# Antibody variants against a PadR family regulator

Target, a PadR family transcriptional regulator from Brochothrix thermosphacta: MESELKISSQMLKGILEGCILIVISRETVYGYEMNKKLQAFGFSPLSEGTIYPLLLKLQNKGLIESEQRLSPDGPKRKYFSLSDTGQVECERFIQQWRILRHSVDQLIEGGGSCDEGTNS

Starting antibody Fv: VH: QVQLVQSGAEVKKPGSSVKVSCKASGGNVDSSTISWVRQAPGQGLEYLGWISMGNGILKYNEKFKGRVTITADKSTSTAYMELSSLRSEDTAVYYCARDQQIGNTSTKLAYWGQGTMVTVSS VL: DVVMTQSPLSLPVTLGQPASISCRSSQSLLKNEYNTMLYWFQQRPGQSPRRLIYKVSNRDSGVPDRFSGSGSGTDFTLKISRVEAEDVGVYYCMQYVGPINTFGQGTKLEIK

The predicted pose of the binder on its target:
Amino acid sequence: MESELKISSQMLKGILEGCILIVISRETVYGYEMNKKLQAFGFSPLSEGTIYPLLLKLQNKGLIESEQRLSPDGPKRKYFSLSDTGQVECERFIQQWRILRHSVDQLIEGGGSCDEGTNS
Amino acid sequence: QVQLVQSGAEVKKPGSSVKVSCKASGGNVDSSTISWVRQAPGQGLEYLGWISMGNGILKYNEKFKGRVTITADKSTSTAYMELSSLRSEDTAVYYCARDQQIGNTSTKLAYWGQGTMVTVSS
Amino acid sequence: DVVMTQSPLSLPVTLGQPASISCRSSQSLLKNEYNTMLYWFQQRPGQSPRRLIYKVSNRDSGVPDRFSGSGSGTDFTLKISRVEAEDVGVYYCMQYVGPINTFGQGTKLEIK
């Protein structure tokens, strides 16, 4: 049973933008599918009130682009792709995440204890 | 109306450097990307790199490894390209070019500057 | 590197006759499942390059409808249905699948 600890919204904020860029870098994504794509990698369901503002923010920054195209089931849908600047930012995020993850893991393993020496 | 105005022609000695400017006007410059392309006499086009005027994100052609520096001054809407350790084969016309926003996408190299001739000779 | 190969490199044409320029890429120019990123440029003598066509077949504003682009995958064509004197110059194809674009060698169009 693993109904555990949810990652705080503050911690997710910077990570979600980078994750959205990664999803879009690997496949064409319709906007309504973004939540489903993130869930496939283990994210909890996010509200539309969280996802759409992030997509708009990335588009306003010029990091992603959008086009309407006919979908396989007939209606036109808006899909997203990376711009040139978005591709560079996506690569930067991946590099920064790997550094941060390694550093935090080293701190956890090397430091050992949460109660070590915090004397007040 | 979109315009790109480049600095004037330059004559340089081998081993020196050159800095070419490109002043952009018209449309939303702050959301545009400026690319640099050169053309040696009688030759084709060679891409050097690009920079986003809005946030400074950039990319270089690795062929120029460390010799090209591209910068932007948002306050003057001007991009710069500096090429160092000049050789005679760097003699070329250097162009800046700007993307065009179409809908929610951009397309590359839609508008071109007039070109800047850089001659490298001893 | 994506290599772009044009043919012919020299194209003499009689006024009023059609012209066709071929461009082949060393790999597919399909970037994101839906967009084929092949561009065409014209450089008239003594002038800066001018974009004619973006994404295979989309003419830029002010480009006459006698210019058309077609193709898919790795093989692309620029056609001029009836060559006019103002069409003299060098034509370049360009790929935009990577962050750094590469051009074909150019095709010099001349009036016979």

The site included a strand region around target Glu65, Ser66, Glu67, Arg69 and Tyr79, a loop carrying Thr28, and a helix presenting Asp84, Thr85 and Val88. Numbering is sequential along each chain, not by an antibody scheme.

All structures and outcomes here were predicted by a model and remain unverified by experiment. Each step was compared with the template, the best design up to that point.

## 1. Heavy-chain T105I, light-chain Y96S

Heavy-chain T105I with light-chain Y96S was predicted to be harmless, and the template stayed. Isoleucine, branched like threonine, still lay against target Glu65 and Glu67. The short serine lost tyrosine's hydrogen bond and packing with target Asp84, and hydrogen bonds to target Glu65 and Arg69 disappeared elsewhere. These bonds seemed dispensable, unless the isoleucine compensated.

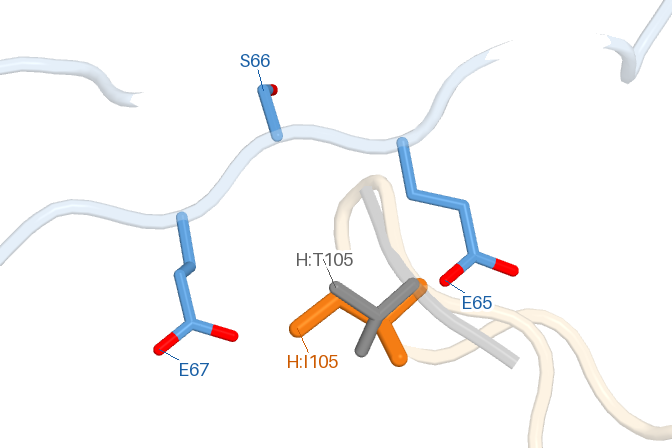
Heavy-chain T105I beside target Glu65, Ser66 and Glu67, with the old side chain gray, the new one orange and target residues blue. These views use one predicted model apiece and draw its polar contacts as dashes; only those that persist from model to model count as bonds in the text.

## 2. Heavy-chain T105V, light-chain Y34W

Heavy-chain T105V with light-chain Y34W scored about level with the template and was not kept. Valine preserved threonine's packing without a hydroxyl. Tryptophan covered target Thr28, Arg69 and Tyr79, as tyrosine had, and also reached Tyr30, but lost the backbone hydrogen bond to Arg69.

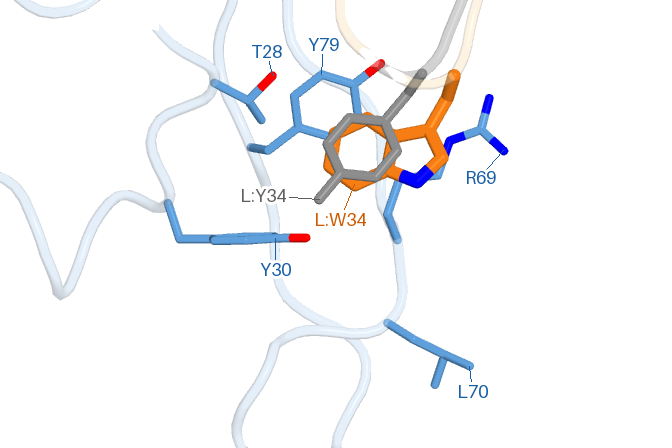
Light-chain Y34W among target Thr28, Tyr30, Arg69 and Tyr79.

## 3. Heavy-chain I57E and T105M

Heavy-chain I57E and T105M were predicted to destabilize the complex greatly. Ile57 had rested on target Thr85 and Val88, a largely nonpolar patch that probably suits a charged glutamate poorly. Methionine also replaced a compact side chain with a long one. The variant could not be placed reliably, so neither explanation could be checked.

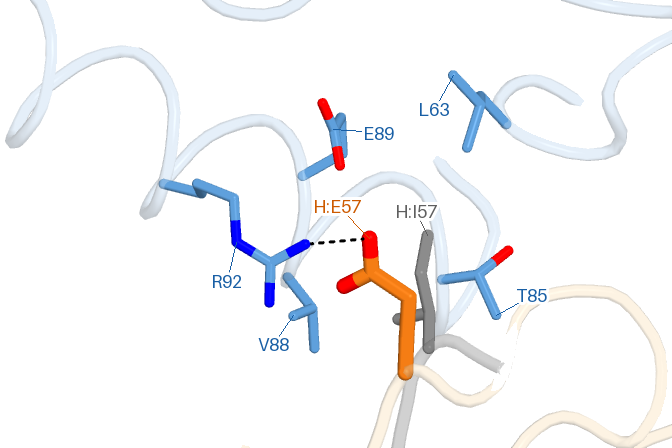
Heavy-chain I57E near target Thr85, Val88 and Glu89.

## 4. Heavy-chain I57T, light-chain Y34I

Heavy-chain I57T with light-chain Y34I scored far below the template, and its binding geometry was uncertain. Threonine offered less nonpolar surface to target Thr85 and Val88, while isoleucine may have fitted poorly where tyrosine had spanned target Thr28, Arg69 and Tyr79.

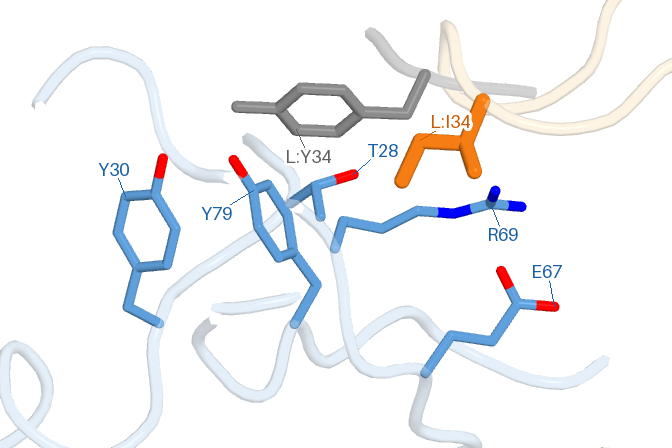
Light-chain Y34I near target Thr28, Arg69 and Tyr79.

## 5. Heavy-chain N104D, light-chain Y34R

Heavy-chain N104D with light-chain Y34R was expected to reduce affinity sharply. Asn104 had hydrogen-bonded to target Ser66 through both backbone and side chain. Aspartate may have been repelled by the flanking target glutamates, and arginine by target Arg69, though no dependable structure emerged to show it.

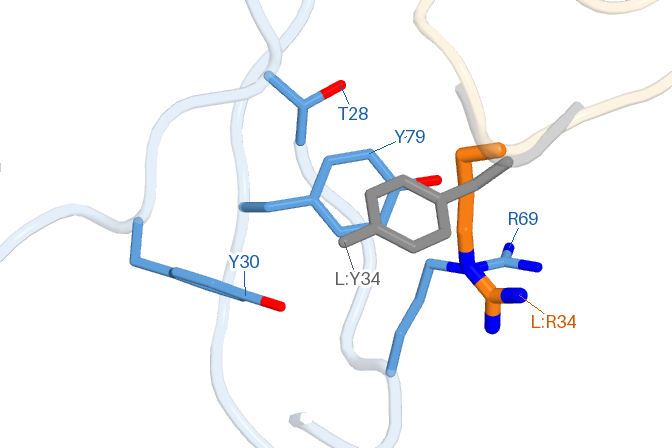
Light-chain Y34R, laid onto the template's pose, near target Thr28, Arg69 and Tyr79.

## 6. Heavy-chain N55Q, light-chain Y34E

Heavy-chain N55Q with light-chain Y34E was predicted to be very harmful and left the pose unresolved. Asn55 had only grazed target Lys61, whereas Tyr34 had packed broadly. Trading that ring for an acid near target Glu67 seemed the likelier cause, but was not tested alone.

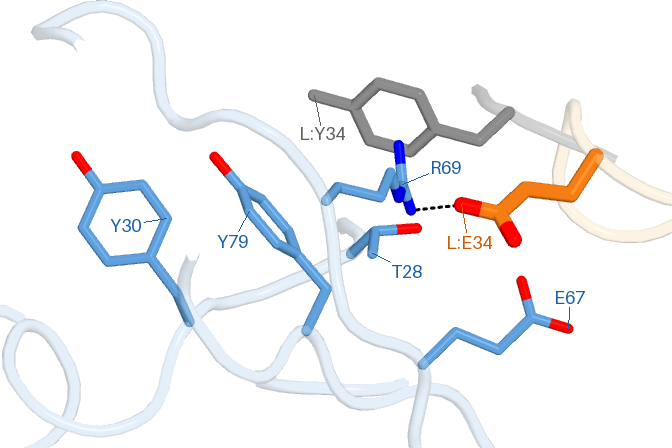
Light-chain Y34E near target Glu67, Arg69 and Tyr79.

## 7. Heavy-chain T105N, light-chain E33R

Heavy-chain T105N with light-chain E33R scored far below the template, with no trustworthy placement. Asparagine lacked the branching near the backbone shared by threonine, isoleucine and valine, which had all fitted against target Glu65 and Glu67. E33R reversed a charge that had scarcely met target Thr28. These contacts did not readily explain so large a drop.

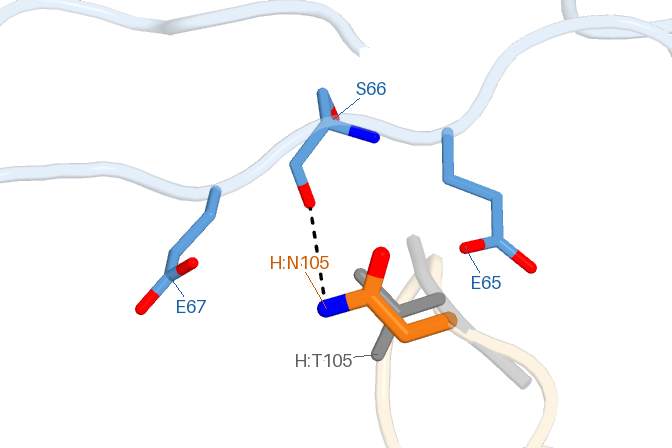
Heavy-chain T105N beside target Glu65, Ser66 and Glu67.

## 8. Heavy-chain S106M, light-chain K55L

A large loss of affinity was expected from heavy-chain S106M with light-chain K55L. Methionine could not reproduce serine's side-chain hydrogen bond to target Glu65, nor leucine the lysine's salt bridge to target Glu67. Removing both polar partners of this acidic strand may have been costly, although the new contacts could not be determined.

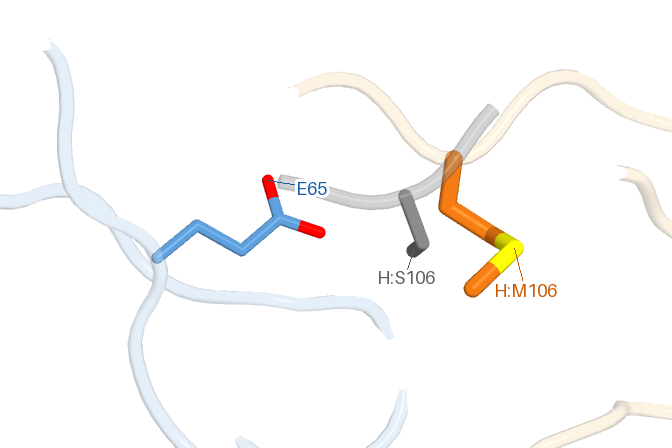
Heavy-chain S106M beside target Glu65.

## 9. Heavy-chain W50K, light-chain Y34Q

Heavy-chain W50K with light-chain Y34Q was predicted to destabilize the complex severely, leaving no clear pose. Trp50 had covered target Asp84, Thr85 and Val88, and Tyr34 the patch around target Arg69. Flexible polar side chains probably could not replace both broad rings.

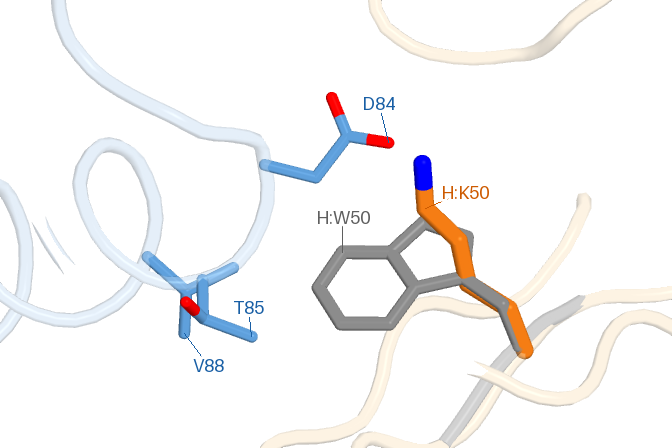
Heavy-chain W50K, laid onto the template's pose, near target Asp84, Thr85 and Val88.

## 10. Light-chain E33N and Y96H

Light-chain E33N and Y96H were predicted to be helpful, and both entered the template. Histidine kept tyrosine's hydrogen bond and packing with target Asp84. Asn33 made no lasting contact, where glutamate had brushed target Thr28. Nearby, light-chain Tyr34 gained target Glu67 but lost Thr28, Tyr79 and its bond to Arg69. The contacts did not explain the gain, though shedding a negative charge near an acidic site may have helped.

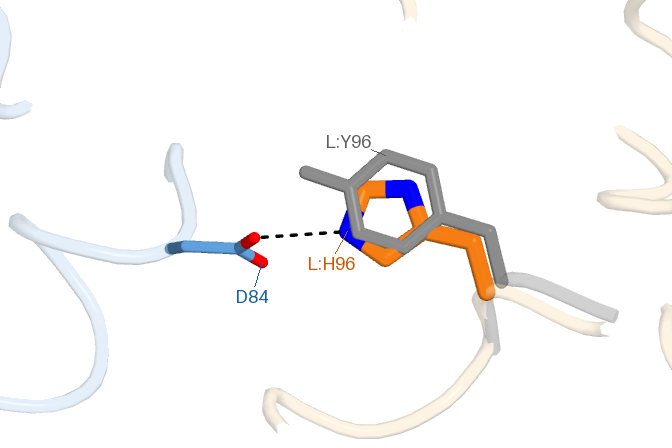
Light-chain Y96H beside target Asp84.

## 11. Heavy-chain S52N, light-chain P99T

Heavy-chain S52N with light-chain P99T scored above the template and replaced it. Both old residues had hardly reached the target helix. Now Asn52 lay against target Thr85, and Thr99 against target Asp84 and Gln87. Modest polar side chains plausibly filled gaps along this polar surface, though their contributions could not be separated.

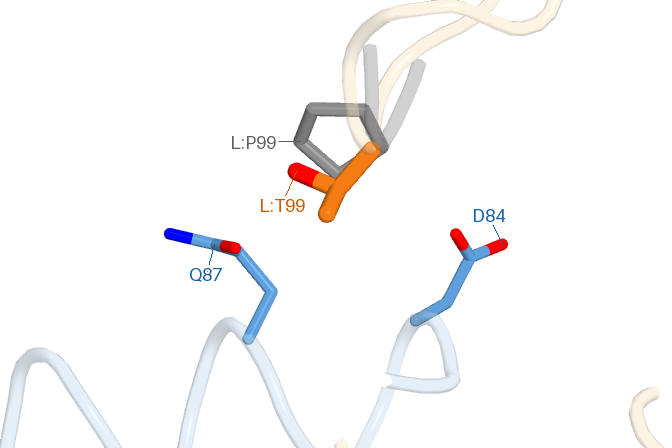
Light-chain P99T beside target Asp84 and Gln87.

## 12. Heavy-chain I57H, light-chain Y34R

Heavy-chain I57H with light-chain Y34R was predicted to be harmful and was dropped. Histidine kept isoleucine's contacts and added hydrogen bonds to target Glu89 and the Thr85 backbone. Where tyrosine had touched target Glu67 and Arg69, arginine met Thr28, Arg69 and Tyr79, bringing two positive charges together. That repulsion, or the cost of burying a polar histidine, may have outweighed the new bonds.

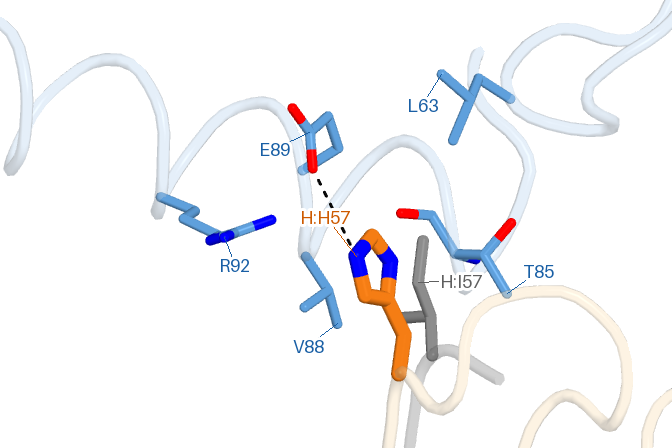
Heavy-chain I57H near target Thr85, Val88 and Glu89.

## 13. Heavy-chain S106F, light-chain Y34F

Heavy-chain S106F with light-chain Y34F was expected to enhance affinity, and both mutations were carried forward. Phe106 gave up serine's side-chain hydrogen bond to target Glu65 but kept the backbone one, spreading its ring over target Gly62, Glu65 and Ser83. Phe34 retained target Glu67 and Arg69 while recovering Thr28, Tyr79 and the backbone bond to Arg69. Broader packing at either position could account for the gain.

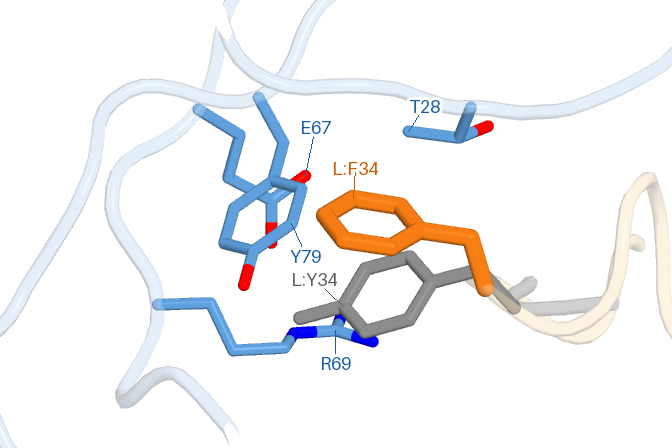
Light-chain Y34F among target Thr28, Glu67, Arg69 and Tyr79.

## 14. Heavy-chain I57V, light-chain F34L

Heavy-chain I57V with light-chain F34L was predicted to be neutral, leaving the template unchanged. Valine held target Thr85 and Val88 and added Glu89. Leucine kept target Thr28 and Arg69 but lost Glu67 and Tyr79. New contacts elsewhere, including a salt bridge from light-chain Lys31 to target Asp84, may have compensated. In this setting, a ring was not essential.

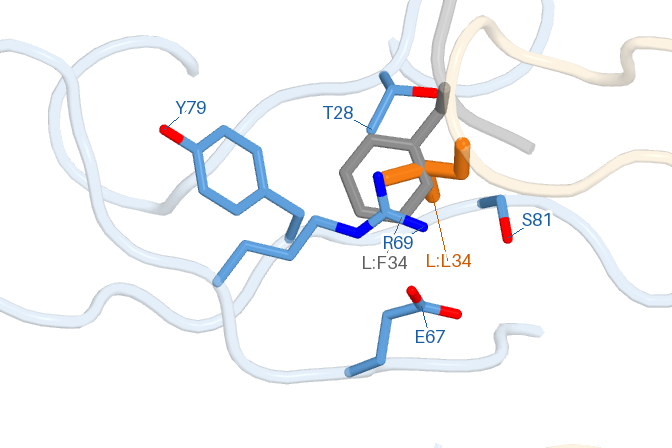
Light-chain F34L near target Thr28, Glu67, Arg69 and Tyr79.

## 15. Heavy-chain W50R, light-chain N32T

Heavy-chain W50R with light-chain N32T scored far below the template and gave no reliable pose. Asn32 had leaned on target Glu27, and Trp50 on the target helix. As in step 9, replacing tryptophan with a flexible cation was a plausible cause, but again a second mutation accompanied it.

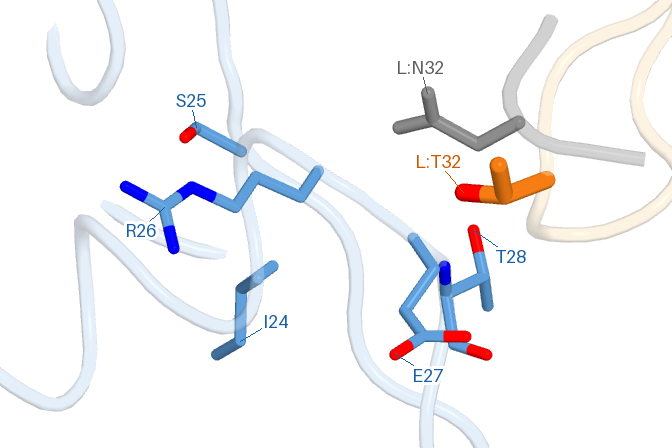
Light-chain N32T, laid onto the template's pose, near target Arg26, Glu27 and Thr28.

## The best design and what the target favored

The best design came from step 13: VH: QVQLVQSGAEVKKPGSSVKVSCKASGGNVDSSTISWVRQAPGQGLEYLGWINMGNGILKYNEKFKGRVTITADKSTSTAYMELSSLRSEDTAVYYCARDQQIGNTFTKLAYWGQGTMVTVSS VL: DVVMTQSPLSLPVTLGQPASISCRSSQSLLKNNFNTMLYWFQQRPGQSPRRLIYKVSNRDSGVPDRFSGSGSGTDFTLKISRVEAEDVGVYYCMQHVGTINTFGQGTKLEIK

It carried heavy-chain S52N and S106F and light-chain E33N, Y34F, Y96H and P99T. It scored far above the start, with a confidently predicted interface.

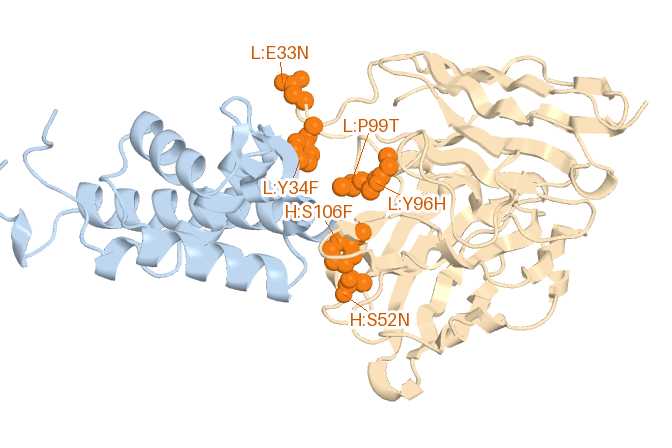
The final complex, with the target pale blue, the binder pale orange and side chains differing from the start as orange spheres.

On the target helix, the predictions favored nonpolar cover for Thr85 and Val88, from heavy-chain Trp50 and isoleucine or valine at 57. Polar residues surrounded it: heavy-chain Asn52 met target Thr85, light-chain His96 and Thr99 met target Asp84, and heavy-chain Lys108 and Lys59 formed salt bridges with target Asp84 and Glu91, respectively.

Along the strands, they favored hydrogen bonds from heavy-chain Asn104 and light-chain Asn35, threonine, valine or isoleucine at heavy-chain 105, and phenylalanine at heavy-chain 106 and light-chain 34. Tyrosine, tryptophan and leucine were also tolerated at that last position.

The predictions argued against charges at heavy-chain 50 or 57, against arginine, glutamate, glutamine or isoleucine at light-chain 34, and against adding acids near the target's glutamates. Because all mutations came in pairs, each single-position preference remained an inference.